Reshaping a nanobody against CutA

The target was the divalent-cation tolerance protein CutA from Zetaproteobacteria.

Target sequence: MVKICVIKTSVRSIEQADMLADGLVAAGIAACVQIFGPGMSVYRWQGRVEQEQEFYLTIKTSTELCKVVVDWLTESHPYDTPEIIWAEYQASDVYADWLAGAVKLDF

Starting nanobody, numbered sequentially along the chain, as is the target: QVQLAESGGGLVQPGGSLRLSCSASGGTFGINLWGWYRQAPGKQRELVASILDFRGPLTNYADSVKGRFTISRDNVEKRVYLEMNNLKPEDTAVYYCNAYTKLGQYWGQGTQVTVSS

In silico complex, binder last:
């Protein structure tokens, strides 16, 4: 069974999304970052329902690098309380092989 | 505001070595990711090497430079280095230092590396 880690986060602008995506790939800790948006986030904040335009990142990496990505996002994210959530996914052999070659395996 | 300054470029013969240095000044946020990029005439800028500080250094290299180049950092002096060995003509480019902070991405002005007989 070949598993990968998928991390999701969101930011307020395409510039912020590009910065995080570029950093993750440049560091070799993410194989792929998909940027979606603009979209609308609806959430409860300080007793009110808020709506905000956001850009969403889906980050693909190895299970071994998952904590590294989460920690880097925590330090580099522009929000004080960012959404950073993740799960392990099953991956096809071909995609998992490509992903393993695209990230830093020795740390 | 973070300012980056590169040094150590120059002219070298094939098979030679150079060590690039980049220093950071200004700003109040730490730098957790450094990179070296290069741009040859008529080509797009490409990543050469990066170094992330997470439980020790995590390094990443372009395939074309693996085994020949080594990136390192000095967190106290806010510096990053690129040791370039066994240089080839295709390594000829302007090399740029890059740093990521919580506030943004910053670039140096570049230093020329020329590998020629």
């Amino acid at each position: 069974m070949v598993k990968i880690c998928v991390i999701k986060t969101s930011v307020r602008s395409i510039e912020q999304a590009d910065m995080l995506a570029d950093g993750l790939v440049a560091a070799g800790i993410a194989a792929c970052v998909q940027i979606f948006g603009p979209g609308m986030s609806v959430y409860r904040w300080q007793g009110r329902v808020e709506q905000e335009q956001e850009f969403y990142l889906t980050i693909k990496t190895s299970t071994e690098l998952c904590k590294v990505v989460v920690d880097w996002l925590t330090e580099s994210h522009p929000y004080d309380t960012p959404e950073i959530i993740w799960a392990e996914y099953q991956a096809s052999d071909v995609y998992a092989d490509w992903l393993a070659g695209a990230v830093k395996l020795d740390f | 505001q973070v300012q980056l300054a590169e040094s150590g470029g120059g002219l070298v013969q094939p098979g030679g070595s150079l060590r690039l240095s980049c220093s950071a000044s200004g700003g109040t946020f730490g730098i957790n990711l450094w990179g070296w990029y290069r741009q040859a005439p008529g080509k797009q800028r490409e990543l050469v090497a990066s170094i992330l500080d997470f439980r020790g250094p995590l390094t990443n290299y372009a395939d074309s430079v693996k085994g020949r180049f080594t990136i390192s950092r000095d967190n106290v002096e806010k510096r990053v280095y690129l040791e370039m060995n066994n240089l080839k003509p295709e390594d000829t480019a302007v090399y740029y230092c890059n740093a990521y902070t919580k506030l943004g991405q910053y670039w140096g002005q570049g230093t020329q590396v020329t590998v020629s007989s």

All structures and binding outcomes here are computational predictions, and none was measured in the lab.

1. The first candidate made the replacement S50N in the nanobody's CDR2 loop, where serine hydrogen-bonded to the backbone of the target's A26. Predicted affinity fell sharply, and the starting design remained the template. No reliable bound arrangement emerged. Asparagine can also donate a hydrogen bond, so its extra bulk may have been the problem.

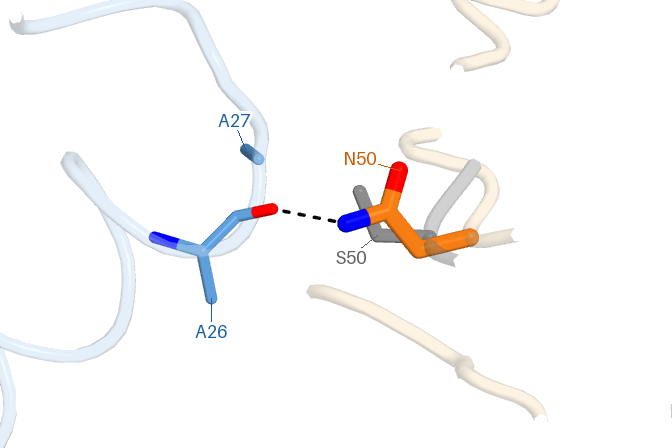
Close-up of S50N near the target's A26 and A27, with the old side chain in gray, the new one in orange and target residues in blue. Each close-up shows one of several predicted models, with close polar atoms joined by dashes; the discussion ignores those that don't recur across predictions.

2. Also in CDR2, F54I replaced a phenylalanine that rested against the target's D71. This was computed to be favorable and became the template. Isoleucine touched the target's W72 and E75 as well as D71, and the binder's Y100 gained a hydrogen bond to the target's G23 backbone. A compact, branched side chain probably fitted this helix surface better than a flat ring.

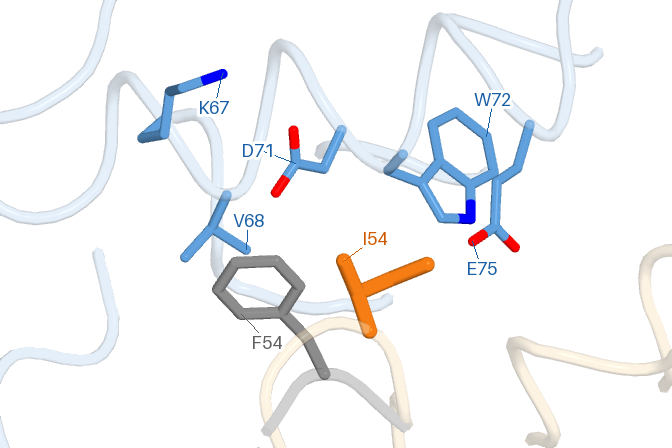
F54I beside the target's D71, W72 and E75.

3. Next came S50E, R55Q and L58V, all in CDR2. Serine bonded to the target's A26; arginine formed a salt bridge with D71 and lay along V68 and the like-charged K67; leucine met K104 and F107. The trio was predicted to diminish binding greatly. It yielded no trustworthy complex, so the cause was unclear, though position 50 had again been enlarged.

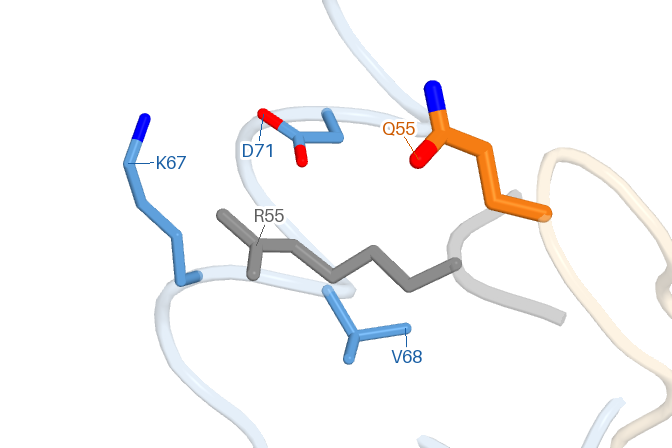
R55Q laid onto the earlier design's pose, near the target's K67, V68 and D71.

4. In CDR3, L103G removed a leucine that had no consistent contact with the target. Predicted affinity rose, and the replacement was kept. Glycine made a backbone-to-backbone hydrogen bond with the target's S76. The binder's K102 now bonded to the backbone of the target's H77 and Y79, and Y100 reached the target's W72. Glycine's small size and flexibility likely let the loop settle closer.

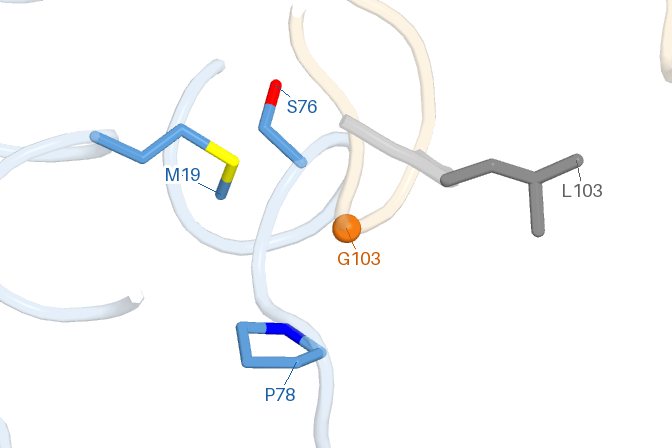
L103G with the target's M19, S76 and P78.

5. S50R and G103S altered the serine bonded to the target's A26 and the glycine bonded to its S76. The pair was computed to be strongly unfavorable. No dependable pose was found. Both replacements added bulk at close backbone contacts, and either could have crowded the interface.

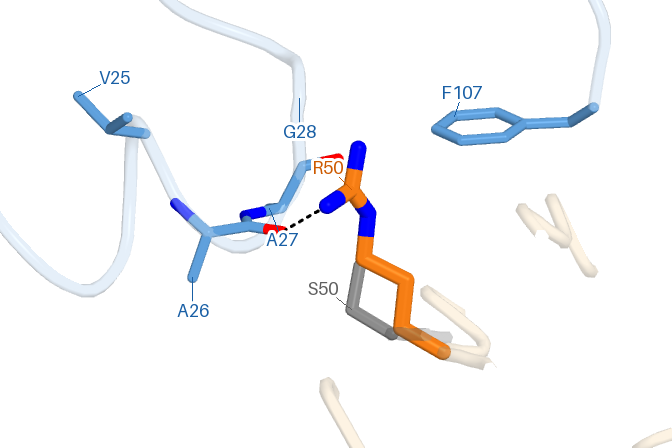
S50R near the target's A26, A27 and G28.

6. This candidate combined L33N, S50R and Y100R. In CDR1, leucine lay against the target's G23, A27 and W72, while serine held A26. In CDR3, tyrosine covered the target's M19, G23 and W72 and bonded to the G23 backbone. Predicted affinity dropped steeply. The binder had no convincing placement; polar groups may have suited this largely nonpolar patch poorly, but S50R clouded that reading.

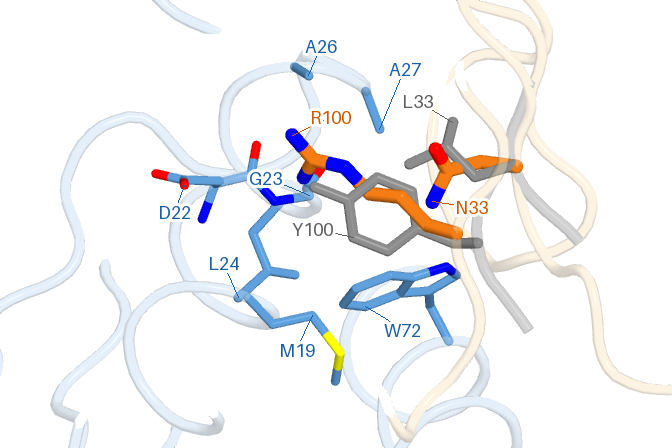
Y100R and L33N laid onto the earlier design's pose, near the target's M19, G23, A27 and W72.

7. Y100F and K102F put two phenylalanines into CDR3, replacing the tyrosine bonded to the target's G23 and the lysine bonded to its H77 and Y79. Modelled binding weakened greatly. F100 kept the nonpolar contacts and added the target's D22, but lost the hydrogen bond. F102 only grazed the target's E75 and S76, and G103 let go of S76. Neither ring can donate a hydrogen bond, which plausibly left the loop unanchored.

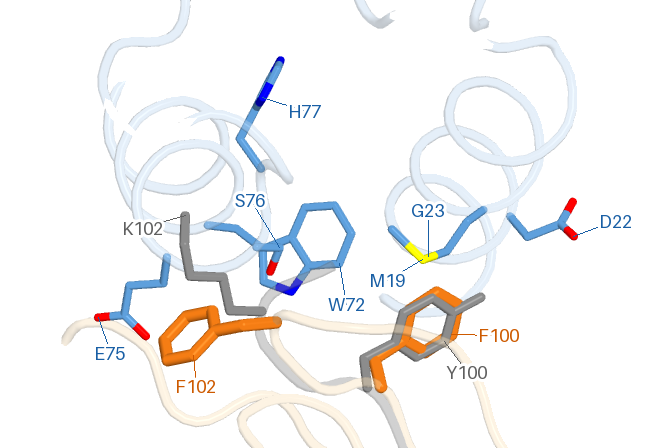
Y100F and K102F with the target's M19, G23, W72, S76 and H77.

8. K102F was then paired with G103S, changing the residues that held the target's backbone at H77, Y79 and S76. This was predicted to diminish binding severely. Phenylalanine lay against the target's S76, H77 and P78, while serine made no lasting contact. The binder's N32 and Y100 also lost hydrogen bonds. Surface contact seemed a poor substitute for the polar network.

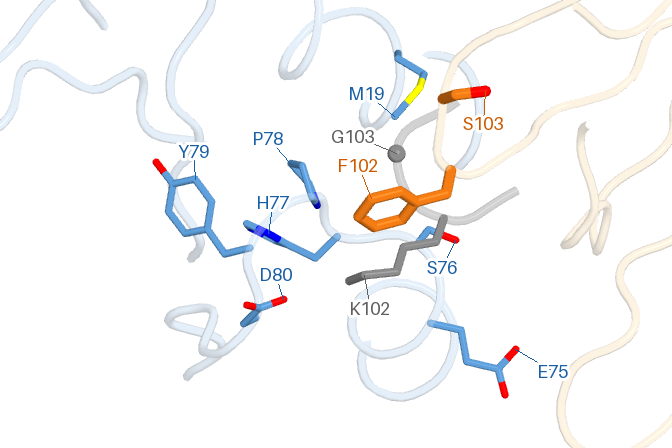
K102F and G103S beside the target's S76, H77, P78 and Y79.

9. Another candidate carried N32L, S50R and T101V. In CDR1, asparagine hydrogen-bonded to the target's W72 and S76; serine bonded to A26; and the CDR3 threonine just brushed S76. Predicted affinity fell. Leucine touched the target's W72, E75 and S76 without hydrogen bonds, and valine had no stable contact. Arginine retained the A26 bond, but the framework residues L47 and N60 lost their hold on that alanine, perhaps pushed away by the longer side chain.

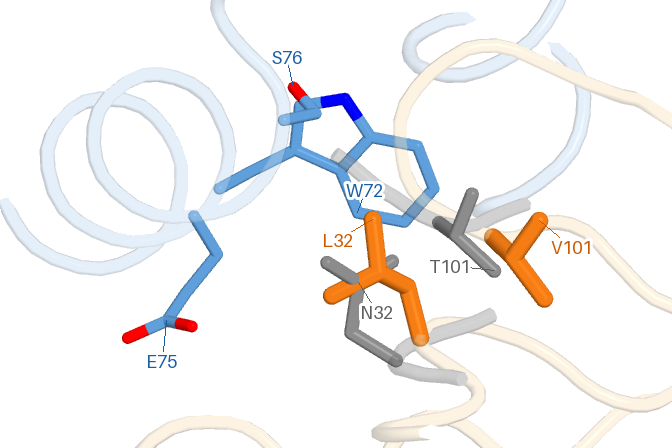
N32L and T101V with the target's W72, E75 and S76.

10. R55E reversed the charge of the arginine that lay along the target's K67 and V68 and paired with D71. Predicted binding was essentially unchanged, and the template stayed. Glutamate formed a salt bridge with K67 but sat near the like-charged D71. With opposite charges side by side on the target, one attraction apparently replaced another.

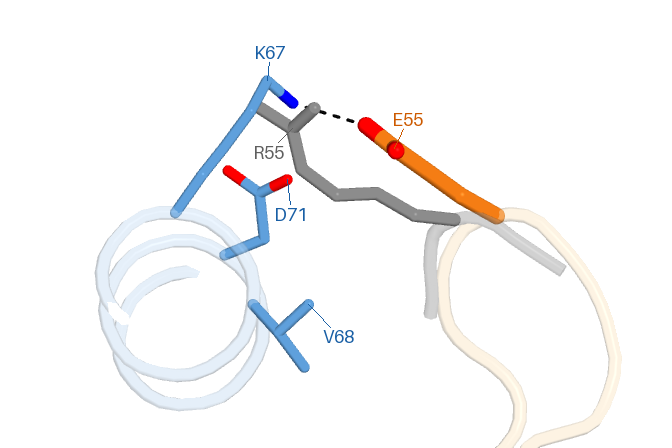
R55E facing the target's K67, V68 and D71.

11. L58I and Q105R changed a CDR2 leucine touching the target's V68 and F107, and a CDR3 glutamine touching its M19. Together they were predicted to boost binding, and both joined the template. Isoleucine kept those contacts and added the target's K104. Arginine stayed against M19 and formed a salt bridge with the target's D22. Better packing or the new charge pair could explain the gain, as neither replacement was tried alone.

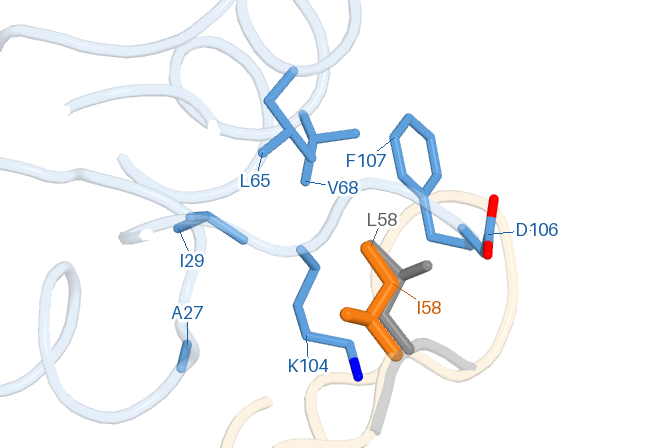
L58I among the target's V68, K104 and F107.

12. T101E placed an acid in CDR3, where threonine only skimmed the target's S76. The computed effect was neutral, so it was not retained. Glutamate's contact was just as marginal, although the binder's R105 now also leaned on the target's D22. This side chain probably contributed little to the interface.

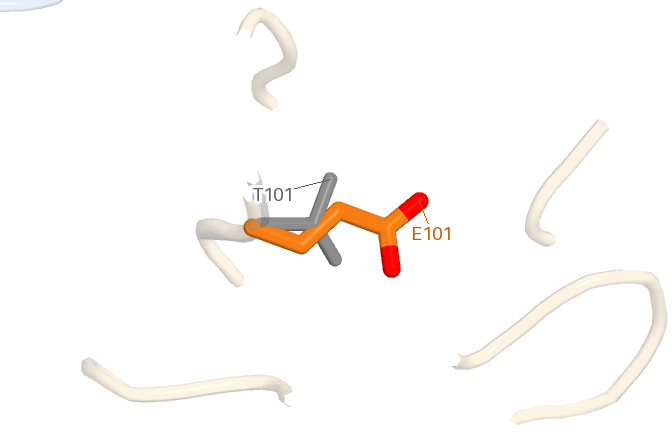
T101E, with no target residue near enough to be drawn.

13. T59R and Y100A came next. The CDR2 threonine bonded through its backbone to the target's K104, while tyrosine covered M19, G23 and W72 and bonded to the M19 and G23 backbone. Predicted affinity plunged. The pose shifted, alanine made no persistent contact, and arginine merely grazed the target's L105. The binder's N32 lost its bond to the target's W72, and L33 lost contact with it. Removing the large ring likely left a gap, though T59R may have contributed.

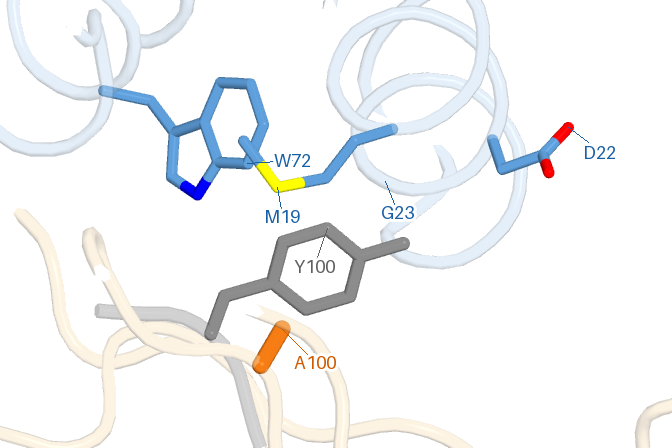
Y100A with the target's M19, D22, G23 and W72.

14. Three CDR3 replacements followed: K102R, G103S and R105Y. Lysine held the target's H77 and Y79, glycine held S76, and arginine touched M19 and paired with D22. The set was computed to be highly unfavorable. R102 preserved lysine's hydrogen bonds, but S103 lost the S76 bond, and Y105 kept M19 without the salt bridge. Those losses seemed likelier causes than the conservative swap at 102.

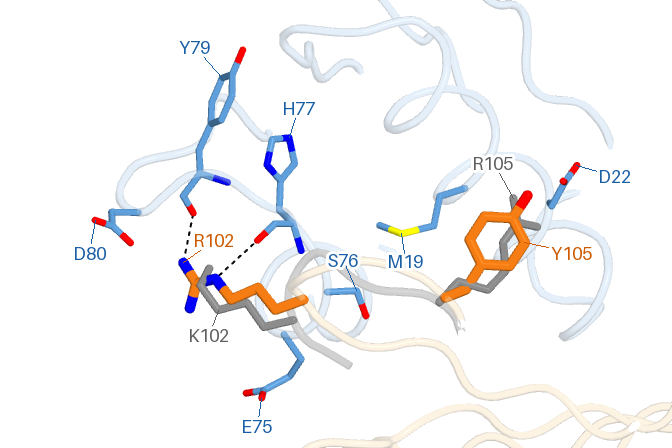
K102R and R105Y with the target's M19, D22, H77 and Y79.

15. S50Y, R55N and R105H replaced the serine bonded to the target's A26 and the arginines paired with its D71 and D22. Modelled affinity fell a long way. No credible complex was obtained. A bulky ring at 50 and the removal of both arginines were plausible causes that could not be separated.

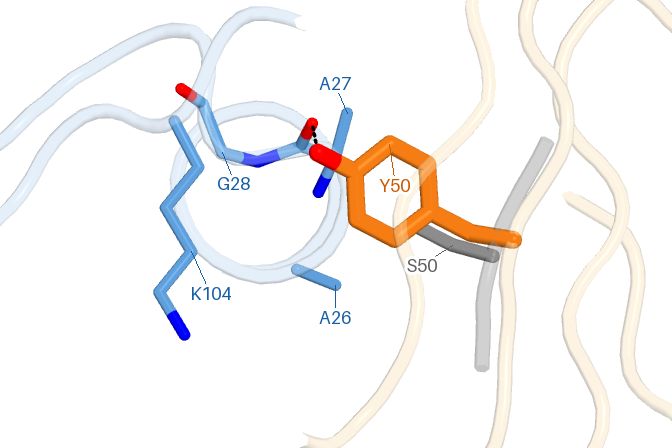
S50Y near the target's A26, A27, G28 and K104.

16. S50N returned alongside G103M, changing the residues bonded to the target's A26 and S76. The combination was predicted to diminish binding. Asparagine kept the A26 bond, but methionine found no regular partner, and the binder's L33 and L47 lost contact with the target's W72 and A26, respectively. As with arginine earlier, position 50 could evidently keep its bond while nearby packing suffered.

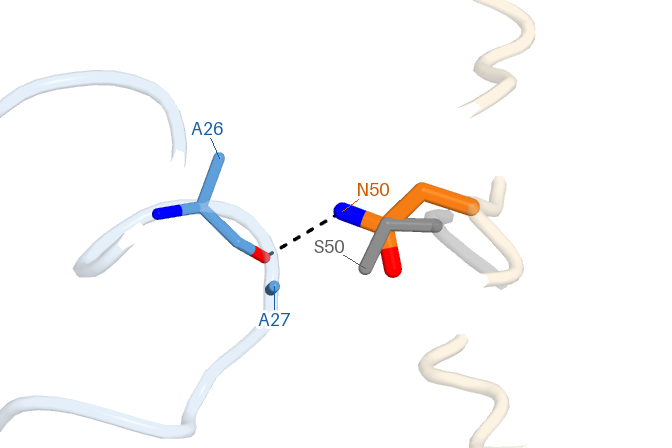
S50N beside the target's A26 and A27.

17. G56I added a side chain in CDR2, where glycine had no sustained contact with the target. Predicted affinity stayed about level, and the template was unchanged. Isoleucine reached the target's F107, while the binder's R55 lost contact with the target's V68. The gain and loss may have canceled.

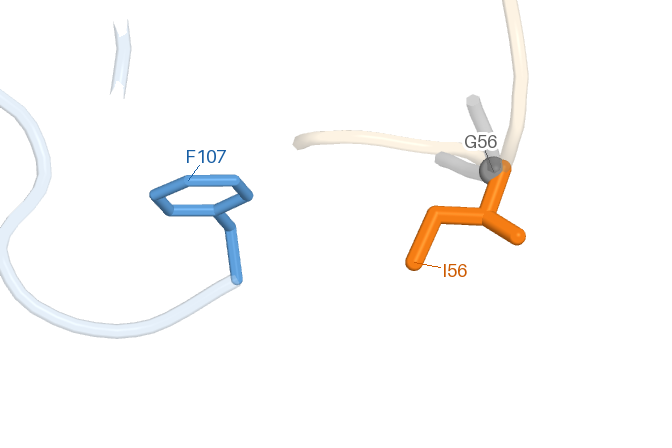
G56I next to the target's F107.

18. This candidate joined N32T, R55K and G56I. Asparagine hydrogen-bonded to the target's W72, E75 and S76; arginine lay along K67 and V68 and paired with D71; glycine had no steady partner. Predicted affinity rose, and all three were kept. Threonine bonded to the target's W72 through both backbone and side chain, bonded to S76 and rested against E75. Lysine lost the salt bridge and sat near the like-charged K67, while isoleucine only brushed V68 and F107. Threonine's compact polar fit was the most plausible benefit, but it was never isolated.

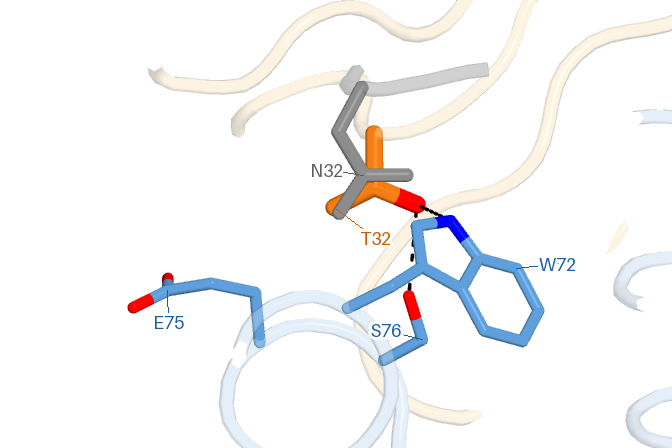
N32T with the target's W72, E75 and S76.

That last candidate was the best overall, with a confidently modelled interface and far better predicted binding than the start. It carried N32T, F54I, R55K, G56I, L58I, L103G and Q105R.

Final sequence: QVQLAESGGGLVQPGGSLRLSCSASGGTFGITLWGWYRQAPGKQRELVASILDIKIPITNYADSVKGRFTISRDNVEKRVYLEMNNLKPEDTAVYYCNAYTKGGRYWGQGTQVTVSS

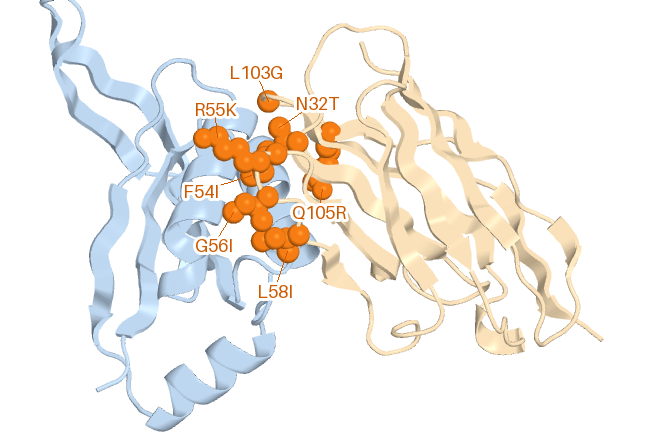
The whole final complex, with the target in pale blue, the binder in pale orange and side chains that differ from the start as orange spheres.

Against CutA, the predictions favor nonpolar packing on the helices, secured by hydrogen bonds to exposed backbone. On the binder, that means L33 and L52 against the target's A27 and W72, a branched I54 against D71 and W72, and an aliphatic residue at 58 against V68 and F107. Tyrosine at 100 offers both a ring to cover the target's M19, G23 and W72 and a hydroxyl to reach the backbone.

The favored polar contacts are a small serine at 50, supported by N60, at the target's A26; a compact hydrogen-bonding residue at 32 for W72 and S76; and a long basic side chain at 102 for the H77 and Y79 backbone. Glycine at 103 appears to let CDR3 approach the target's S76, and arginine at 105 complements its D22. Binder positions 55, 56 and 101 look more forgiving.

The predictions argue against enlarging 50, adding a side chain at 103, or giving up the hydrogen-bond donors at 32, 100 and 102. Most of those warnings come from combined replacements, so they are firmer as a pattern than for any single residue.